# Designing a nanobody against the thioesterase YigI

The target is the medium/long-chain acyl-CoA thioesterase YigI from Gammaproteobacteria.

Target sequence: MSDLLELGRWSLSQQPFSCLMETKFEKAEKGDVVLSLDVRDEFKQNYGAVHGGVISYMIDVGLAYAAASEIRDCVTSELKINYLRPAVGEKIVARAKSIHVGSRQVVCECQVFSRHAEEEILVAIGIGTVNRVTDNRQN

Starting nanobody, numbered sequentially along the chain: QVQLVESGGGLVQAGDSLRLSCAASGRFSRFSAIGWFRQAPGKERERVASINLGTDREDYADSVKGRFTISRDNAKRTLYLQMNTLKPEDTAVYYCAAWRGHFFPYWGQGTQVTVSS

Predicted complex (target, then binder):
């Protein structure tokens, strides 16, 4: 069932930064999400590869949505990123999954691919912890 | 935590009107957006109408434009969907949804709307 996909697309469309990046939701299942964006010149560093900041954004949003598909309101506590290869394709794809769902936090992983035509190359990997937001701030 | 309870569904004939209500457990000021979704048997859940609470912008699916109107009453913490000129294609479970500015919205249990020809 892809109920989460339409909800994720709705929430993404309400986030100004993700709208600026033109990020797309490709898949949204419990604990398993895929996001993408099309590379623009503004995303490139001075040698033509996609800037590490764009890669880190894709990991951050991917980990958060993977966790949010398991729990409701949440915020990223920490993430660690390994940049593996230059991202030189025209599309960036982030595939994120939950690893462990605890009572107050979810640990997630994310793989980021650079796509050129039909070929994808792994360019970064991340792991992070996403915490539940407590309800006491809502009163 | 956040509870949303839909009501007003039922069995009606094509051409009829219905008004759905959604009671929220908290003030709408706690949310960034509110709306209605629906799910027909064997189909994916789709957005019907929504209100962005920061801008008051209303958005409608093409299939319901001109026939459905979303509205709200902040004092009563209630969201409404006025559905006019109902068609058999509008048959679905209708869900109220609320988004607090975090990733996935909350939603209710749904209310059945059945439109006979």
């Amino acid at each position: 069932m892809s109920d989460l996909l339409e909800l994720g697309r709705w929430s993404l469309s309400q986030q100004p930064f993700s709208c600026l990046m033109e990020t797309k939701f490709e898949k949204a299942e419990k604990g398993d999400v895929v996001l993408s964006l099309d590379v623009r010149d503004e995303f490139k560093q001075n040698y033509g590869a996609v800037h590490g900041g764009v890669i880190s954004y894709m990991i951050d949003v991917g980990l958060a949505y993977a966790a949010a598909s398991e729990i409701r309101d949440c915020v990223t506590s920490e993430l660690k990123i390994n940049y593996l290869r230059p991202a030189v394709g025209e599309k960036i794809v982030a595939r994120a999954k939950s690893i462990h769902v605890g009572s107050r936090q979810v640990v997630c992983e994310c793989q980021v691919f650079s796509r050129h035509a039909e070929e994808e190359i792994l360019v970064a990997i991340g792991i992070g912890t996403v915490n539940r937001v407590t309800d006491n701030r809502q009163n | 935590q956040v509870q949303l309870v839909e009501s007003g569904g039922g069995l009606v004939q094509a051409g009829d009107s219905l008004r759905l209500s959604c009671a929220a457990s908290g003030r709408f000021s706690r949310f960034s957006a509110i709306g209605w979704f629906r799910q027909a048997p064997g189909k994916e859940r789709e957005r019907v109408a929504s209100i962005n609470l920061g801008t008051d912008r209303e958005d409608y699916a093409d299939s319901v434009k001109g026939r459905f109107t979303i509205s709200r009453d902040n004092a009563k913490r209630t969201l409404y969907l006025q559905m006019n000129t109902l068609k058999p294609e509008d048959t679905a479970v209708y869900y109220c949804a609320a988004w607090r500015g975090h990733f996935f919205p909350y939603w209710g249990q749904g209310t059945q709307v059945t439109v006979s020809s």

All structures and binding outcomes here come from computed models, with nothing measured.

## Trial 1

I'd call phenylalanine 103 to tryptophan, in the binder's CDR3 loop, neutral for predicted binding. Neither version settles into a reliable pose, so there are no trustworthy contacts to compare. The starting design stays.

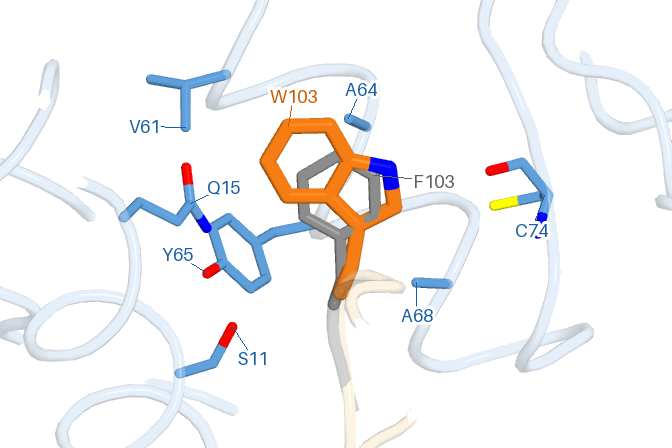
Phenylalanine 103 to tryptophan near target Ser11, Tyr65 and Ala68, with the old side chain gray, the new one orange and target residues blue. The close-ups each come from a single predicted structure, whose polar contacts are dashed; only those that persist from model to model count as bonds in the text.

## Trial 2

Changing histidine 102 to leucine, also in CDR3, gives higher predicted affinity than the start. The nanobody now has a defined pose. Leu102 lies against Ala64, Tyr65 and Ala68 on a target helix, and its backbone hydrogen bonds to target Ser11. This largely nonpolar patch probably suits leucine better than a polar histidine ring. The substitution is kept.

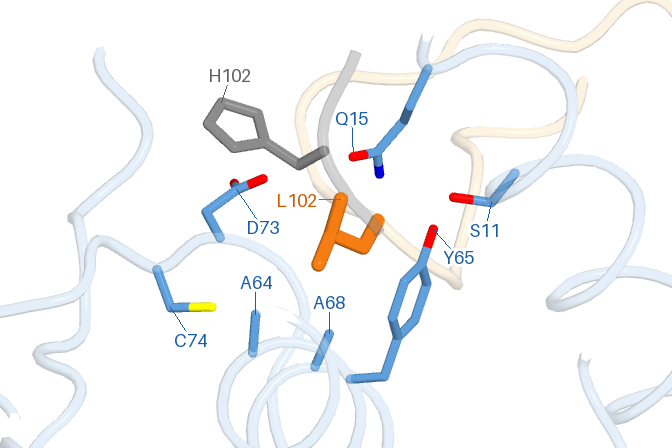
Histidine 102 to leucine, with target Ser11, Ala64, Tyr65 and Ala68.

## Trial 3

Relative to the best design so far, arginine 100 to lysine in CDR3 does not alter the modelled association. Both side chains form salt bridges with target Asp73 and Asp135, so either positive charge seems to serve in this setting. Arg100 stays.

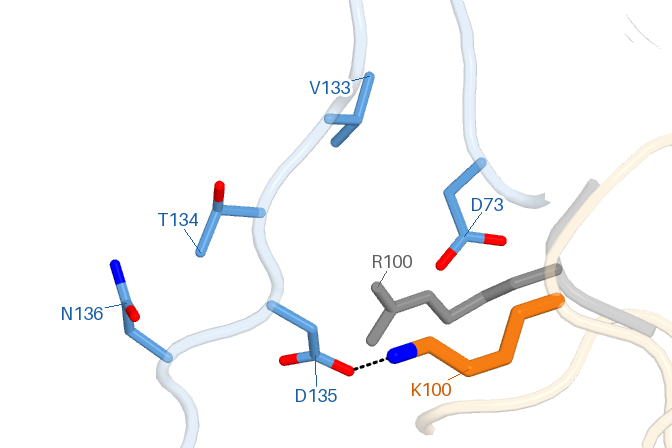
Arginine 100 to lysine, with target Asp73 and Asp135.

## Trial 4

Phenylalanine 104 to tryptophan in CDR3 comes out neutral for predicted binding. Both residues touch target Leu4 and Arg72 and hydrogen bond to Arg72 through their backbone. Tryptophan gives up target Ser69 while reaching Leu7 and bonding to the backbone of Ala68. The exchange brings no clear gain, and Phe104 stays.

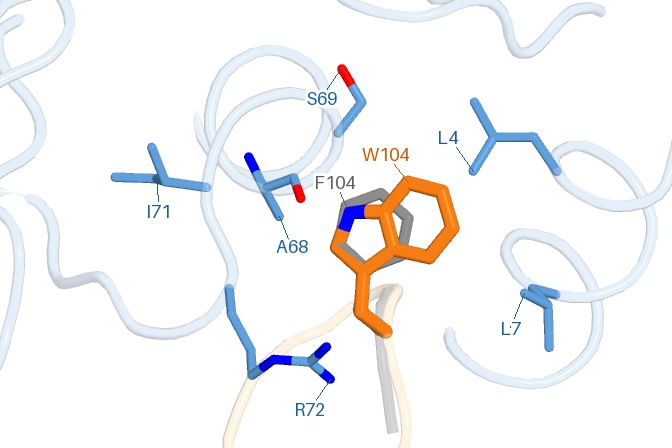
Phenylalanine 104 to tryptophan, with target Leu4, Leu7, Ala68, Ser69 and Arg72.

## Trial 5

Three CDR2 substitutions, asparagine 52 to histidine, arginine 57 to asparagine and aspartate 59 to isoleucine, together leave predicted affinity similar. His52 preserves the hydrogen bond to the backbone of target Gln14 and adds packing against Gln14 and Pro16. Positions 57 and 59 lose their hydrogen bonds to target Ser13 and Gln14, respectively. Gains and losses may cancel, and none of the three is kept.

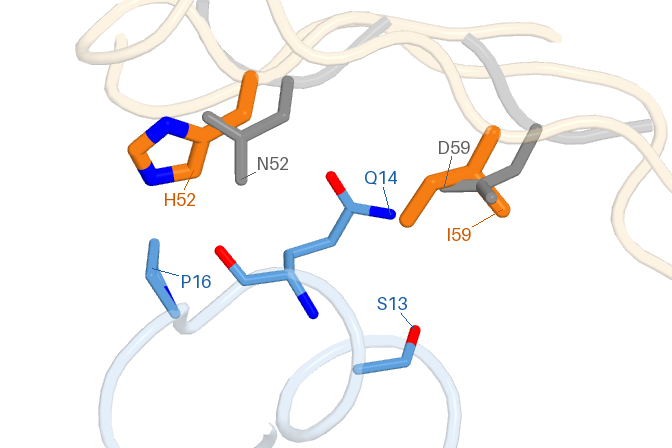
Asparagine 52 to histidine and aspartate 59 to isoleucine, with target Ser13, Gln14 and Pro16.

## Trial 6

Against the best design so far, tryptophan 99 to leucine in CDR3 greatly strengthens the predicted association. Trp99 packs only against target Trp10, whereas Leu99 fits along Leu7, Trp10 and Ser11 of the N-terminal helix. Binder Phe37 and Ala97 also reach Trp10, and Ala33 meets Gln14, although some other contacts are lost. The smaller side chain probably lets the binder close around the target's tryptophan. Leu99 is carried forward.

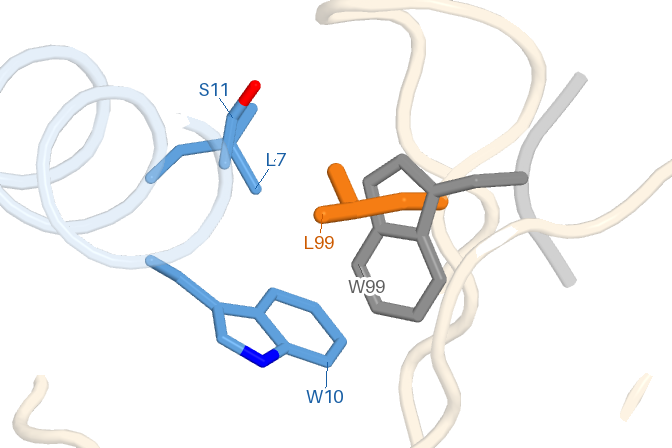
Tryptophan 99 to leucine, with target Leu7, Trp10 and Ser11.

## Trial 7

I'd call phenylalanine 103 to tyrosine neutral for expected binding. Phe103 sits between two target helices, touching Leu4, Leu7 and Gly8 on one and Tyr65, Ala68 and Ser69 on the other. With tyrosine the pose shifts, and the residue packs against Ala64, Tyr65, Ala68 and Cys74 while its backbone bonds to Ser11. The similar outcome thus comes from a different arrangement and does not show that a hydroxyl fits the original site. Phe103 stays.

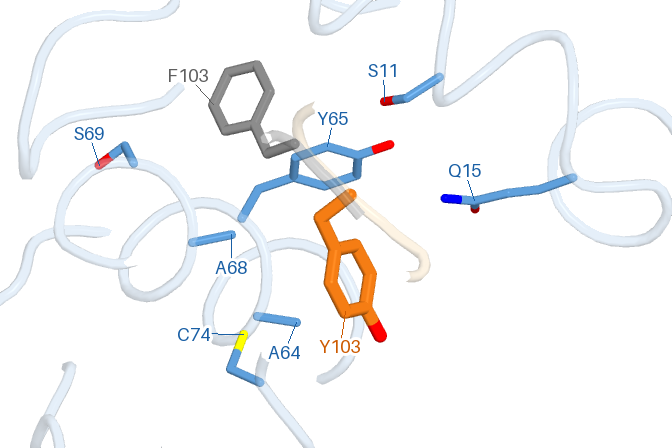
Phenylalanine 103 to tyrosine, with target Ser11, Ala64, Tyr65, Ala68 and Cys74.

## Trial 8

With arginine 30 to lysine in CDR1, predicted affinity is about the same. Arg30 forms a salt bridge with target Asp135 but also lies against the like-charged Arg137. Lysine only grazes this region, so it may shed an attraction and a repulsion together. Arg30 stays.

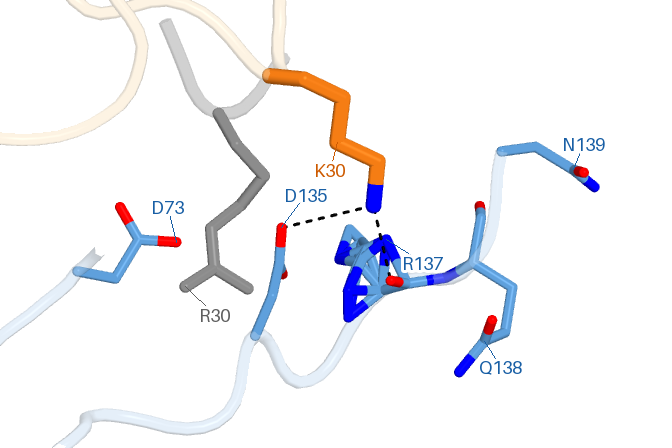
Arginine 30 to lysine, with target Asp135, Arg137 and Asn139.

## Trial 9

Relative to the best design so far, serine 50 to isoleucine in CDR2 greatly weakens the modelled association. Ser50 both touches target Trp10 and hydrogen bonds to it, while isoleucine keeps only the packing. The lost bond, perhaps with crowding from the branched side chain, is the likely cost. An aromatic neighbor does not always call for a more hydrophobic residue. Ser50 stays.

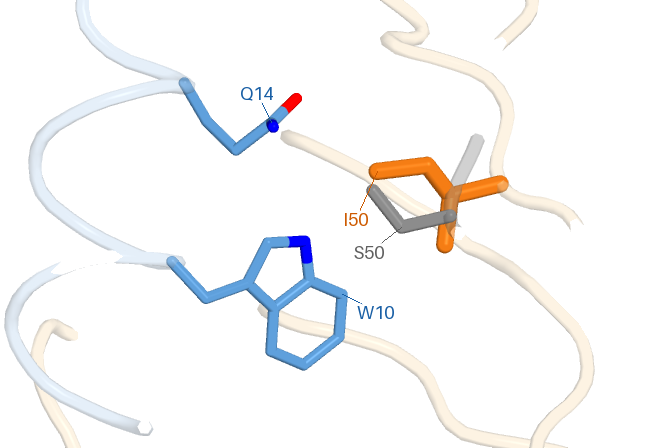
Serine 50 to isoleucine, with target Trp10 and Gln14.

## Trial 10

I'd call glycine 26 to leucine, leucine 99 to tryptophan and leucine 102 to histidine, taken together, a heavy loss for predicted binding. The pose shifts. Trp99 retains only target Trp10, and His102 loses the close fit against Ala64, Tyr65 and Ala68. In CDR1, Leu26 gains packing against target Asn139. Undoing two earlier gains probably explains the drop, though this trial cannot separate the three effects. All are discarded.

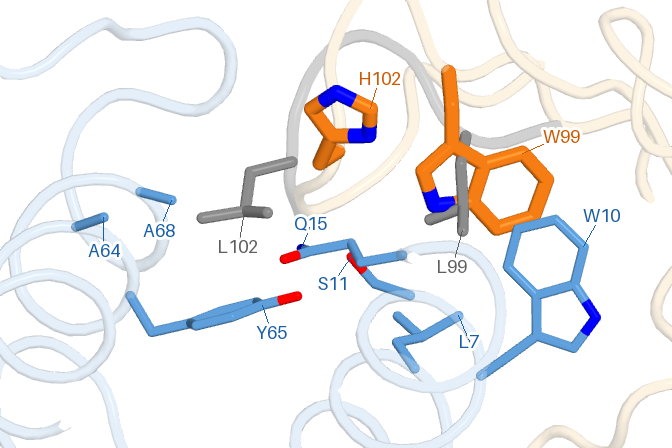
Leucine 102 to histidine and leucine 99 to tryptophan, with target Leu7, Trp10, Ser11, Tyr65 and Ala68.

## Trial 11

Arginine 100 to lysine, now tried with Leu99 in place, gives higher predicted affinity. Here Arg100 pairs with target Asp73 and Asp135 but also presses against the positively charged Arg72. Lysine keeps the Asp73 salt bridge without that close approach. Relief of repulsion could explain why a substitution that was neutral in trial 3 helps now, even though binder Tyr106 loses a hydrogen bond to Arg72. Lys100 is kept.

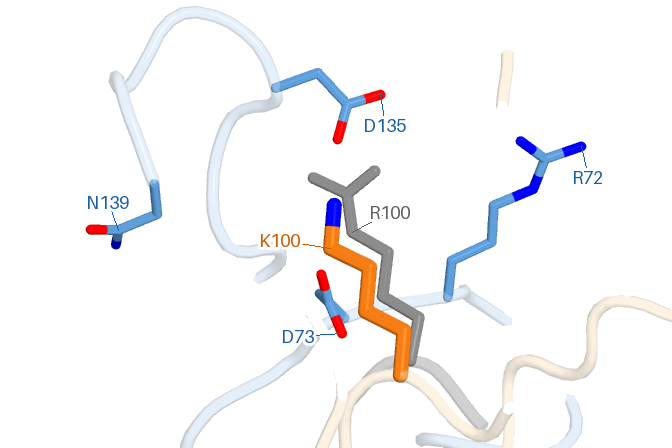
Arginine 100 to lysine, with target Arg72, Asp73 and Asp135.

## Trial 12

Compared with the best design so far, serine 32 to valine in CDR1 leaves the predicted association essentially unchanged. Ser32 has no consistent partner, whereas valine rests against target Gln14. Binder Arg30 also gains contacts with target Asp73 and Val133. These additions bring no evident benefit, and Ser32 stays.

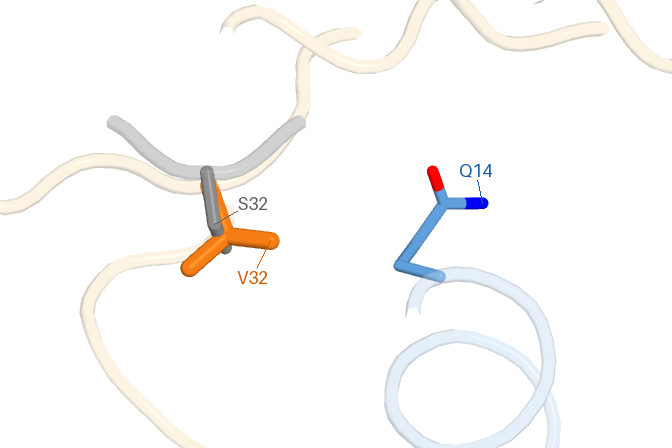
Serine 32 to valine, with target Gln14.

## Trial 13

I'd call the combination of serine 32 to valine, alanine 33 to serine and phenylalanine 104 to leucine a winner for predicted binding. In CDR1, Ser33 keeps alanine's packing against target Trp10 and Gln14 and adds hydrogen bonds to both, while Val32 only brushes Gln14. Leu104 trades packing on target Arg72 for packing on Ser69 and a backbone hydrogen bond to Arg72.

Since Val32 alone was neutral, the other two are likelier contributors, but neither is tested separately. All three are carried forward.

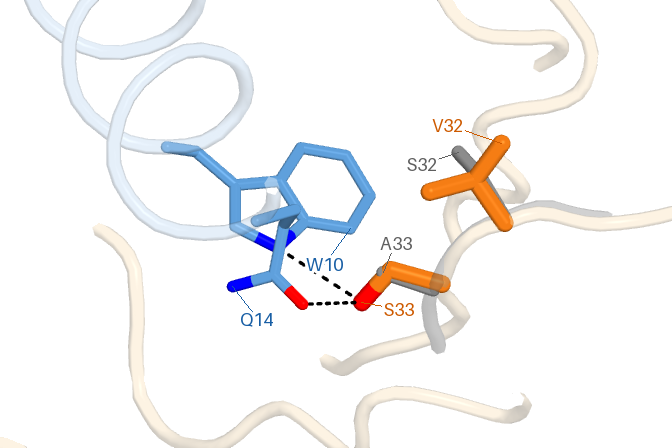
Alanine 33 to serine and serine 32 to valine, with target Trp10 and Gln14.

## Trial 14

The variant with isoleucine 34 to valine, glycine 101 to leucine and phenylalanine 103 to isoleucine has far lower predicted affinity. Position 34, in CDR1, makes only slight contact with target Trp10 either way. In CDR3, Leu101 adds packing against target Asp73 and Val133, and Ile103 keeps phenylalanine's neighbors except Ser69.

The contacts alone hardly explain so large a drop. Leucine may sit poorly against a charged aspartate, or isoleucine may fill the space between the helices less well than a flat ring. None is kept.

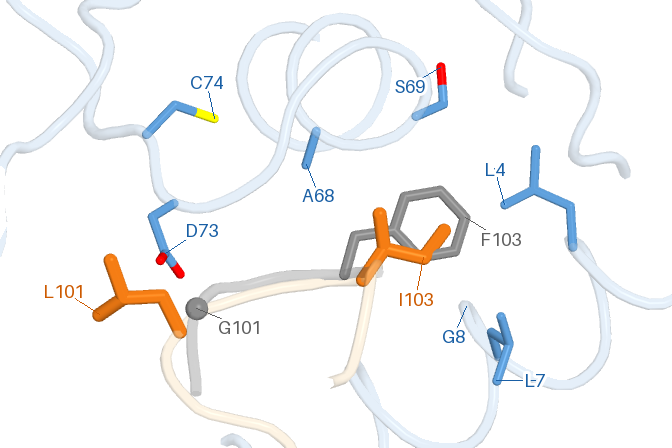
Phenylalanine 103 to isoleucine and glycine 101 to leucine, with target Leu4, Leu7, Ala68, Ser69 and Asp73.

## Trial 15

Relative to the best design so far, isoleucine 34 to leucine, glycine 101 to serine and proline 105 to valine together strengthen the modelled association. Ser101 hydrogen bonds to target Asp73, which glycine only skims, and Leu34 remains marginal at Trp10. In CDR3, Val105 keeps proline's packing on Trp10 but loses its contacts with Leu7 and Arg72. Nearby, binder Leu102 reaches target Cys74 and Phe103 reaches Arg72.

A hydroxyl is a natural partner for aspartate, but the gain could also come from a reshaped loop. All three are kept.

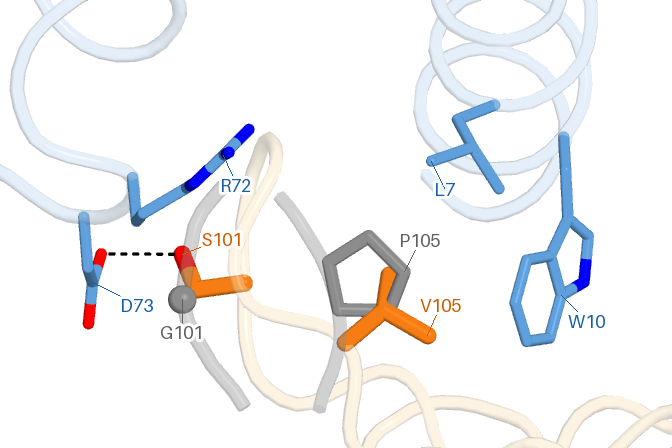
Proline 105 to valine and glycine 101 to serine, with target Leu7, Trp10, Arg72 and Asp73.

## Trial 16

Serine 33 to aspartate, leucine 99 to phenylalanine and leucine 104 to lysine together make a large loss in predicted binding. Asp33 and Phe99 keep their predecessors' contacts around target Trp10 and Gln14. Lys104 still touches target Arg72 but loses the backbone pairing with it and the packing on Asp73. Binder Asn52 also loses its bond to the Gln14 backbone.

Possible causes include a partly buried charge at 33, extra bulk at 99 and a positive charge beside Arg72, and this trial cannot tell them apart. All three are discarded.

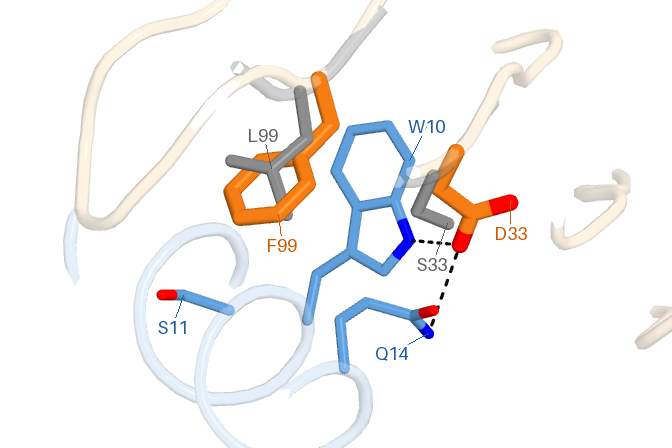
Leucine 99 to phenylalanine and serine 33 to aspartate, with target Trp10, Ser11 and Gln14.

## The final design

The best design overall comes from trial 15, with a confidently modelled interface and far better predicted binding than the start. It carries Val32, Ser33, Leu34, Leu99, Lys100, Ser101, Leu102, Leu104 and Val105.

Final sequence: QVQLVESGGGLVQAGDSLRLSCAASGRFSRFVSLGWFRQAPGKERERVASINLGTDREDYADSVKGRFTISRDNAKRTLYLQMNTLKPEDTAVYYCAALKSLFLVYWGQGTQVTVSS

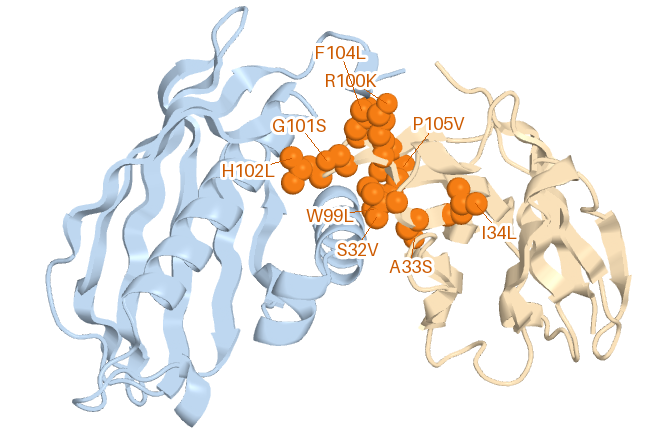
The whole final complex, with the target pale blue, the binder pale orange and the side chains that differ from the start as orange spheres.

## What this target wants from a binder

The predictions favor a close fit around Trp10 on the target's N-terminal helix. Leucine at binder position 99 is the clearest gain here, with Phe37, Ala97 and Val105 supplying further nonpolar contact. Small or polar side chains line the rest of this site: Ser50 touches Trp10, Ser33 hydrogen bonds to Trp10 and Gln14, and Asn52 bonds to Gln14.

The models also favor hydrophobic CDR3 residues against the helix carrying target Tyr65 and Ala68, with leucine at 102 and phenylalanine at 103 spanning the two helices. At the target's Arg72 and Asp73 loop, they favor lysine over arginine at 100 once Leu99 is present. The best design also has Ser101 bonding to Asp73 and backbone pairing from Phe103 and Leu104 to Arg72, though Ser101 and Leu104 were only tested in combinations.

The predictions argue against tryptophan at 99, histidine at 102 and isoleucine at 50. Asp33, Phe99, Leu101, Ile103 and Lys104 deserve caution, although each appears only within an unfavorable group of substitutions.